Side-chain changes in a nanobody against a bacterial metal-binding protein

The target is a metal-binding protein from Alphaproteobacteria, or possibly one domain of it: MAAPGVTVFVCVSCRDGGDADMRPGALLLEALRARLTERKLDIAVEPVECLAVCKRPATVAFAGDGKWTYVIGDLDGGVHVDELIDSAQSFAATDNGIVAWKDRPACFKKGVVSRTPPLR

The starting nanobody is: QVQLQESGGGLVQSGGSLRLSCAASRNIDSFNGIGWYRQAPGNQRELVASIYRRGSIFYVDSVKGRFTISRDIAENTVYLQMNSLNPEDTAVYYCKGMLFSKYKLNEYWGKGTQVTVSS

This is the structural model for those sequences.
Amino acid sequence: MAAPGVTVFVCVSCRDGGDADMRPGALLLEALRARLTERKLDIAVEPVECLAVCKRPATVAFAGDGKWTYVIGDLDGGVHVDELIDSAQSFAATDNGIVAWKDRPACFKKGVVSRTPPLR
Amino acid sequence: QVQLQESGGGLVQSGGSLRLSCAASRNIDSFNGIGWYRQAPGNQRELVASIYRRGSIFYVDSVKGRFTISRDIAENTVYLQMNSLNPEDTAVYYCKGMLFSKYKLNEYWGKGTQVTVSS
Repeated sequence: MAAPGVTVFVCVSCRDGGDADMRPGALLLEALRARLTERKLDIAVEPVECLAVCKRPATVAFAGDGKWTYVIGDLDGGVHVDELIDSAQSFAATDNGIVAWKDRPACFKKGVVSRTPPLR
Repeated sequence: QVQLQESGGGLVQSGGSLRLSCAASRNIDSFNGIGWYRQAPGNQRELVASIYRRGSIFYVDSVKGRFTISRDIAENTVYLQMNSLNPEDTAVYYCKGMLFSKYKLNEYWGKGTQVTVSS
């Protein structure tokens, strides 16, 4: 099986800053999985304990072999699921993970926290 | 102890409406997310709609524009208003609550209520 063109890691442990019991990433994961199933899209989505960006929840990371890794924050499961899927698909279609600015949905513009070069 | 109880299911003709209720045994704004799933015979349970503690709402595309999720915090109840029903909406509808406690996100389910839409 060839490696997927993107894996979306969803941070499920970070709190909403003003609400100790809130876990926006877990809610995002629920909504994301439902929409992917509904659209019959084969995007790899994996929960992770932490992406170290608890000031801007919810957060995800886009990763793929040979691609720059992007961390995106400020996501909400009731608002951003479709933009996130579009962003993940655009990322997957690139060789190196870099999507042209004009082709990025809004969540993949100002919501980007960081990007990291591929190791290889 | 968290308990969720659905009501409002029944038989309705195509094009009709029903309102489902989910009564919670604790304050519903304490849930990280609360909403509705459904399961038709032979299918997996699928999400229908959720309302999250900050008030954002998610709908699956097949019900968008026809179903409305809402909550009444004073009554500890979440509602699903279902309009323009069609036979493909026939399923057992479950209320699901997600509550973070003891370092994990716990899921709680009601027993379900049958909705049957005749053609």

Every structure and outcome here comes from computation, with nothing measured at the bench. Residues are numbered sequentially along each chain, without an antibody scheme.

The nanobody sits across a target helix and the loop before it. Binder Y37, S50 and Y52 hydrogen-bond to target E30 on the helix, and binder K96 forms a salt bridge with it. Farther along, binder F58 covers target A31, A34 and R35, while binder D61 pairs with R35. At the loop, binder R53 and R54 pair with target D19 and D16. Each trial is compared with the parent sequence, the best design so far.

Trial 1. S50R, Y52T, R54F and F100W together greatly reduce predicted binding. The CDR2 changes replace hydrogen-bond donors to target E30 and the partner of target D16, while tryptophan enlarges the CDR3 ring lying against target R23. The variant cannot be placed reliably, and no single change can be blamed.

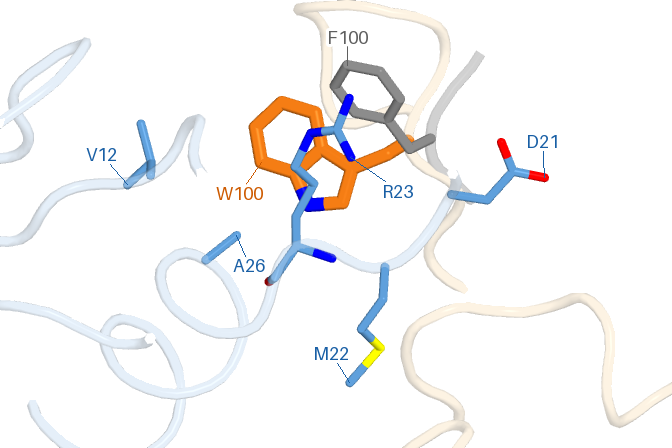
F100W is overlaid on the parent's pose near target M22 and R23, with the old side chain gray, the new one orange and target residues blue. The close-ups each come from a single predicted structure, whose polar contacts are dashed; the text follows the consensus of the predictions, so the two can differ.

Trial 2. With N32D, R54K, I57T and N106E, the design underperforms badly in silico. In the parent sequence, binder N32 hydrogen-bonds to the backbone of target D21, whereas binder I57 and N106 make little contact. Added negative charge may suit the aspartate-bearing loop poorly, but there is no dependable pose to confirm this.

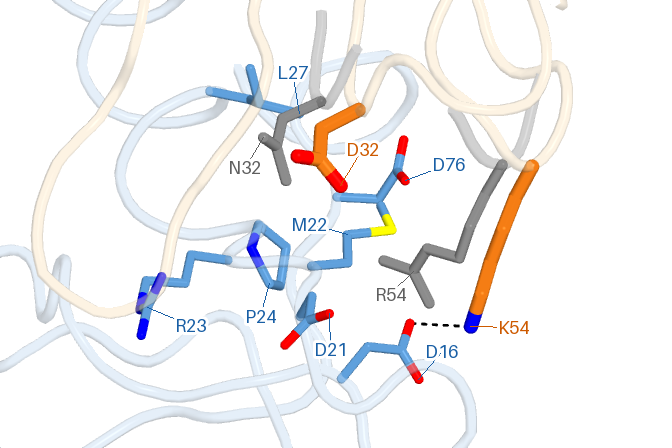
N32D and R54K are shown with target D16, D21 and R23.

Trial 3. Y52F greatly improves predicted binding and enters the parent sequence. Without its hydroxyl, this CDR2 ring loses its hydrogen bond to target E30, but keeps target L27 and G77 and also reaches G78. Binder S50 lets go of E30 as well, and binder K64 gains a salt bridge to target D82. Nonpolar packing here appears to be worth more than the lost hydrogen bonds.

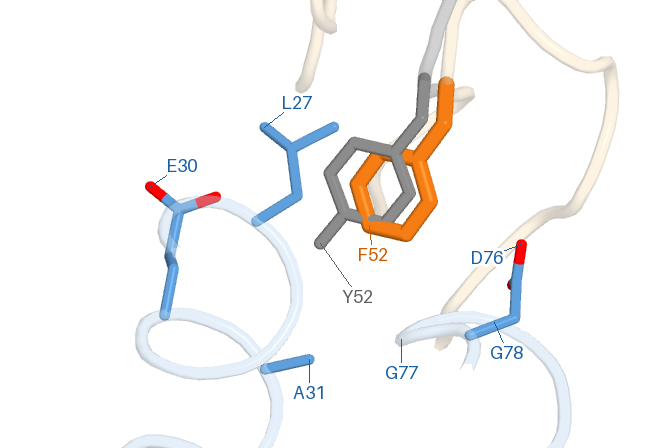
Y52F is shown among target L27, E30, G77 and G78.

Trial 4. R53G underperforms by a wide margin in silico. The CDR2 arginine pairs with target D19 and rests on M22, while glycine only grazes target M22 and L27. Binder N32 also loses its hold on target R23 and L27, which suggests that the long side chain helps seat neighbouring CDR1.

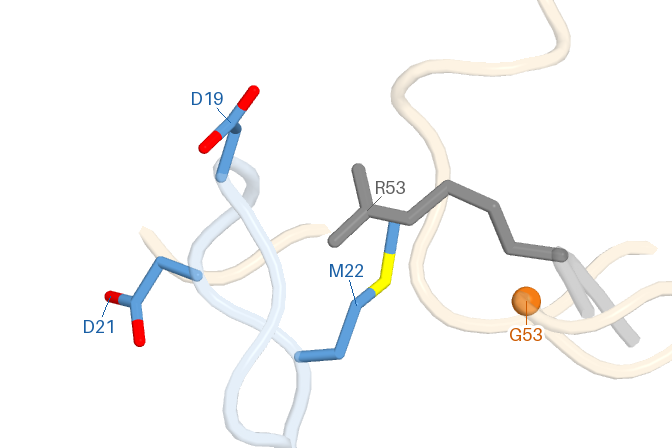
R53G is shown beside target D19, D21 and M22.

Trial 5. After R54W, K96N, M98F and F100W, predicted binding is sharply reduced. The changes remove the charges that pair with target D16 and E30 and put bulkier groups where CDR3 meets target L27, D21 and R23. Lost salt bridges and crowding are both plausible causes, though the complex is too uncertain to distinguish them.

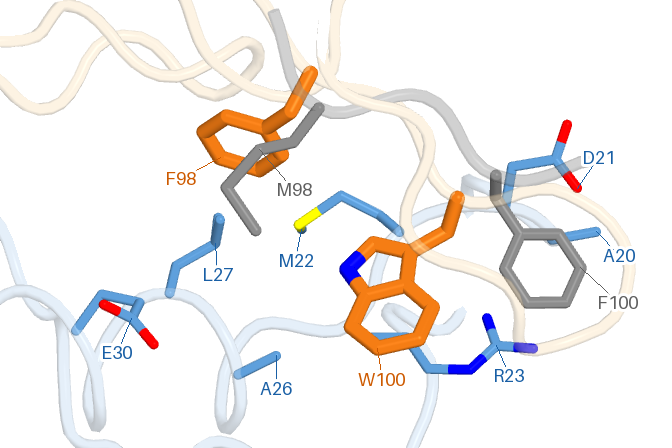
F100W and M98F appear with target D21, R23 and L27.

Trial 6. N32D alone reduces predicted binding. In CDR1, asparagine hydrogen-bonds to the backbone of target D21 and R23 and lies against M22 and L27. Aspartate keeps only the M22 and R23 contacts, probably in part because it cannot donate a hydrogen bond. The binder's salt bridges to target D19 and D82 also disappear.

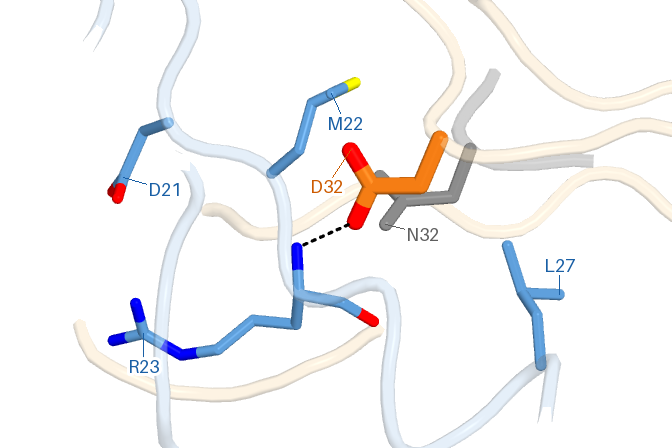
N32D is shown against target D21, M22, R23 and L27.

Trial 7. Y103R outperforms the parent sequence in silico and is carried forward with Y52F. Neither side chain at this CDR3 position touches the target consistently, so the contacts do not explain the gain.

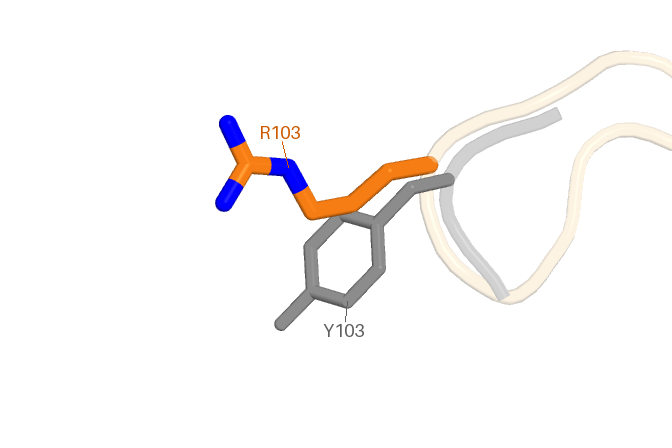
Y103R is shown with no target residue near enough to draw.

Trial 8. N32D, now in the presence of binder R103, again lowers predicted binding. Aspartate lies against target R23 but lacks the asparagine's backbone hydrogen bonds and its packing with target M22 and L27. In this pose, the loop seems to prefer a neutral amide.

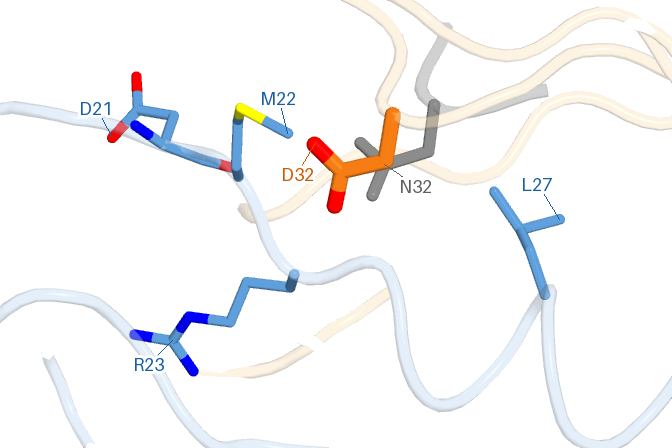
N32D appears beside target D21, M22, R23 and L27.

Trial 9. The combination N32W, G33W, R53F and F100R strongly underperforms in silico. It removes the amide that bonds to the target loop, the arginine paired with target D19 and the ring against target D21 and R23. Adjacent tryptophans may also crowd CDR1 near target L27, but no trustworthy pose emerges.

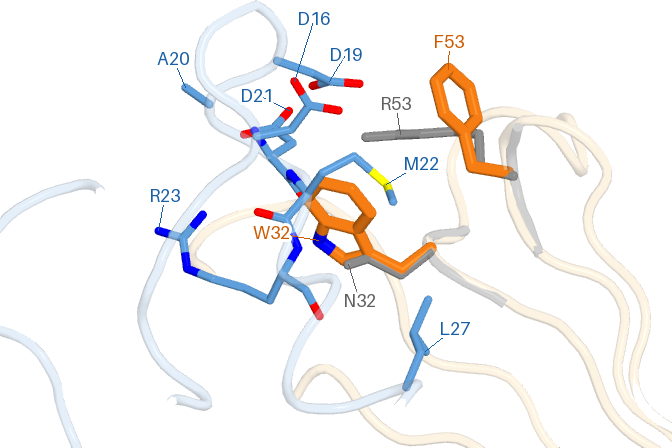
N32W and R53F are overlaid on the parent's pose near target D19, D21, M22 and R23.

Trial 10. Predicted binding is reduced by F58L. The CDR2 phenylalanine spans target A31, A34, R35 and V81, whereas the smaller leucine meets E30 and A31. The nanobody shifts, and binder N32 loses its contacts with target M22, R23 and L27. Part of the cost may therefore arise in CDR1, away from the change.

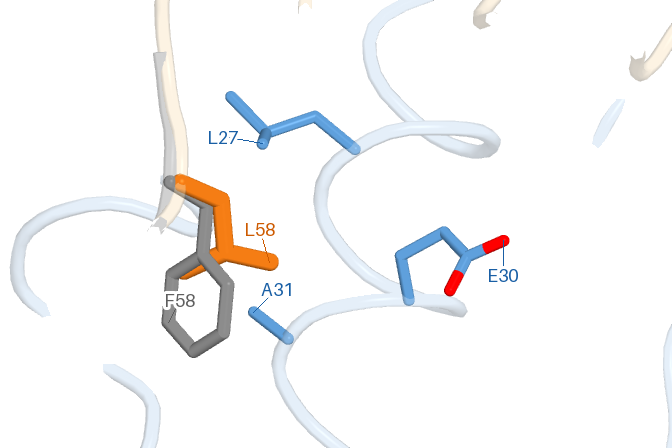
F58L is shown near target L27, E30 and A31, with the old binder overlaid on the new pose.

Trial 11. N32D, R54G, I57L and F58L together improve predicted binding, and all four join the parent sequence. The pose shifts: binder D32 forms a salt bridge with target R23, binder L58 rests on target E30 and A31, and binder F52 leaves target G77 and G78 for A26 and E30. The salt bridges to target D16 and D19 are gone, and binder G54 and L57 make little contact. N32D and F58L each underperform alone, so context matters. Releasing D16 may permit a seating that suits both, although no variant isolates that effect.

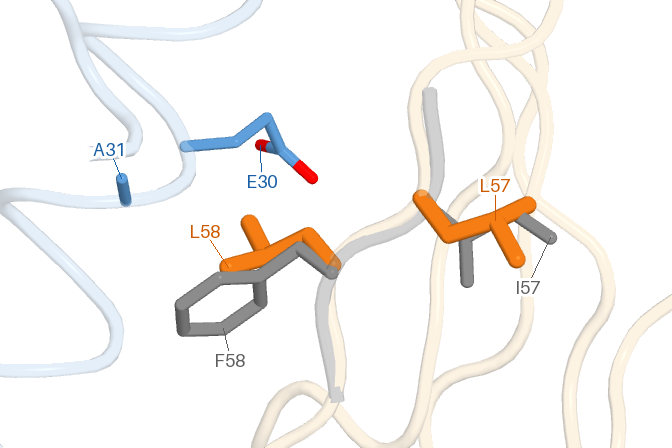
F58L and I57L are shown with target E30 and A31, the old binder overlaid on the new pose.

Trial 12. L105A underperforms in silico. In the current pose, this CDR3 leucine lies against target V12 and A26. Alanine touches target P47 and E49 instead, and binder D61 loses its salt bridge to target R35. A methyl group is probably too short to cover the nonpolar patch.

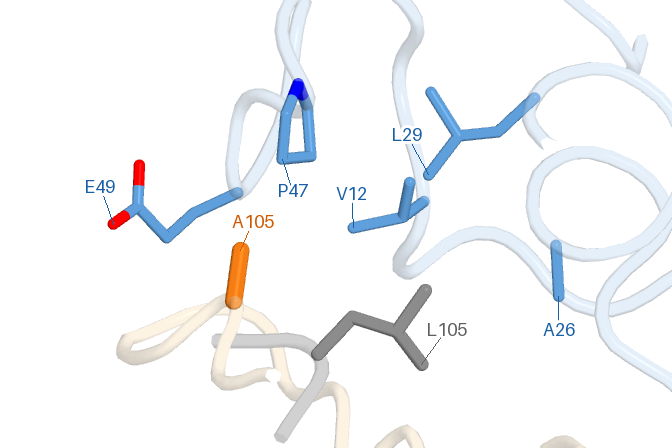
L105A is shown among target V12, A26, P47 and E49.

Trial 13. With L105V, predicted binding is greatly reduced. Valine keeps target V12 but trades A26 for P47, and the bridge to target R35 again breaks. Size alone does not explain a larger loss than with alanine. Branching next to the backbone may fit this site poorly.

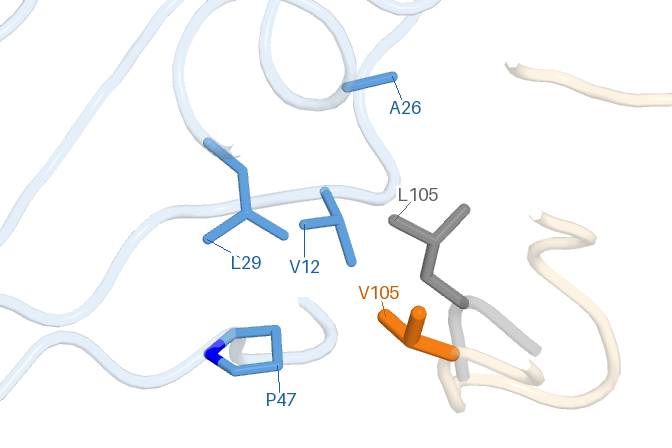
L105V is shown among target V12, A26, L29 and P47.

Trial 14. D32F, L58T, R103A and L105D cause a steep fall in predicted binding. Binder R103 by now pairs with target E49, so the changes remove the partners of both E49 and target R23. They also put a charge where leucine meets target V12 and A26. Any of these could contribute, and the variant's placement is unresolved.

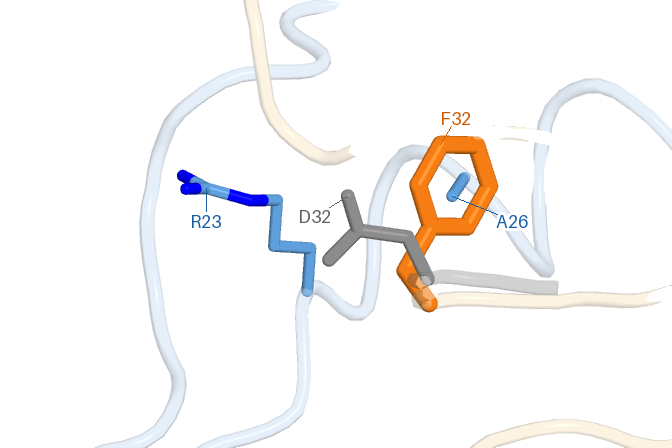
D32F is overlaid on the parent's pose beside target R23 and A26.

Trial 15. D32Y underperforms heavily in silico. Tyrosine spreads over target M22, R23 and A26 and hydrogen-bonds to the R23 backbone, but gives up the salt bridge. Binder F52 and R53 meanwhile lose target A26 and M22, respectively. The ring's contacts seem to come at the expense of its neighbours and of the charge pair.

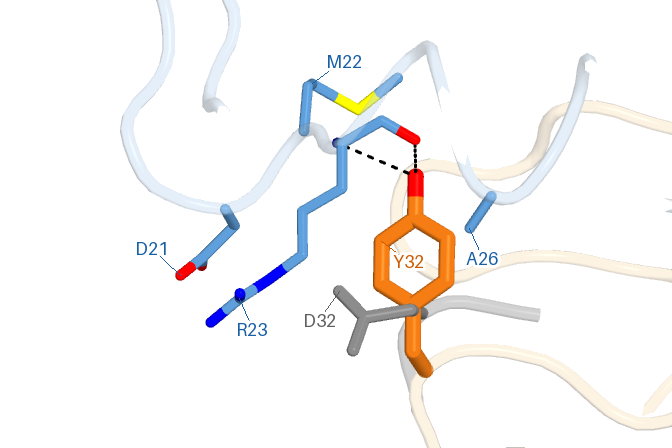
D32Y is shown against target M22, R23 and A26.

Trial 16. When S50E, F52K, L58Q and R103T are combined, predicted binding is much reduced. Polar groups replace the nonpolar ones lying on the target helix, an acid appears near target E30, and target E49 loses its partner. Each looks unfavourable, but without a reliable pose or single changes their effects cannot be separated.

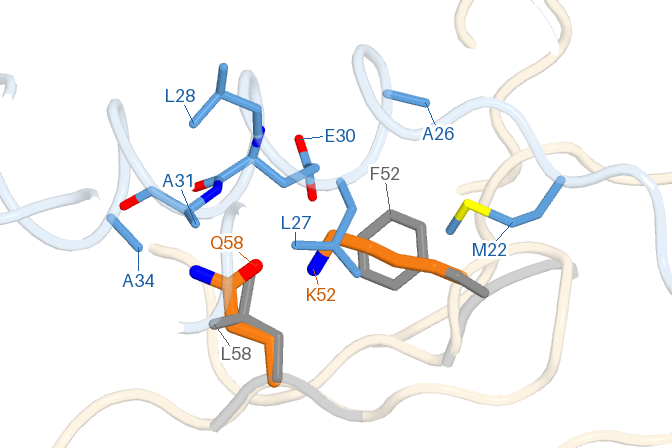
F52K and L58Q are overlaid on the parent's pose near target A26, L27, E30 and A31.

Trial 17. F100Y leaves predicted binding essentially unchanged, and the parent sequence keeps phenylalanine. Both rings lie against target V12, S13 and R23, although tyrosine loses the contact with E49. The hydroxyl appears to be tolerated without adding anything.

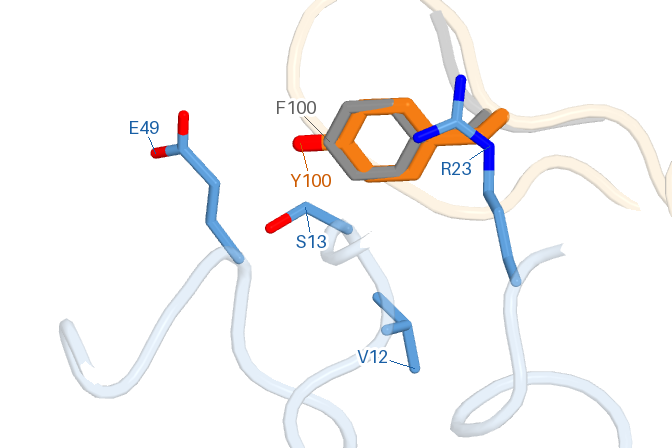
F100Y is shown with target V12, S13, R23 and E49.

The best design carries N32D, Y52F, R54G, I57L, F58L and Y103R. It far outperforms the starting nanobody in silico, and its interface is modelled with confidence. Its sequence is: QVQLQESGGGLVQSGGSLRLSCAASRNIDSFDGIGWYRQAPGNQRELVASIFRGGSLLYVDSVKGRFTISRDIAENTVYLQMNSLNPEDTAVYYCKGMLFSKRKLNEYWGKGTQVTVSS

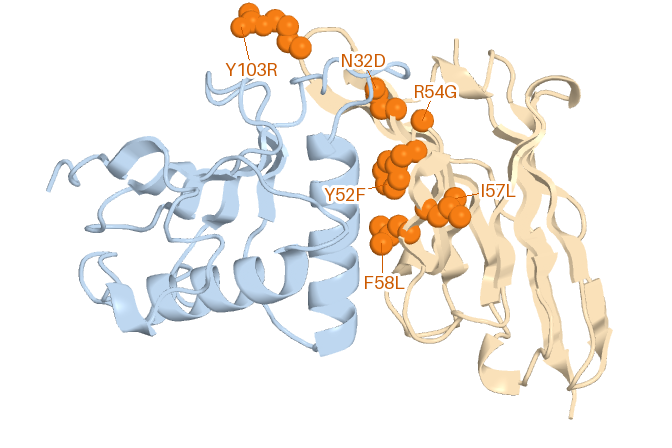
The final complex is shown with the target pale blue, the binder pale orange and the side chains that differ from the start as orange spheres.

The predictions favor a binder that covers the target helix with nonpolar side chains and pairs with the charges around it. Binder position 52 does best as phenylalanine, over target A26, L27 and E30. Position 105 prefers leucine against target V12 and A26, and position 100 accepts phenylalanine or tyrosine. Binder Y37 and K96 hold target E30, while binder D32, D61, R103 and E107 pair with target R23, R35, E49 and R33, respectively, though most of these polar contacts are not tested singly. Binder D32 and L58 are favored only as part of a set with G54 and L57.

The predictions argue against tyrosine at binder position 32 or 52, glycine at 53, and alanine or valine at 105. They also disfavor combinations that strip away charge partners while adding bulky rings or making the nonpolar contacts polar.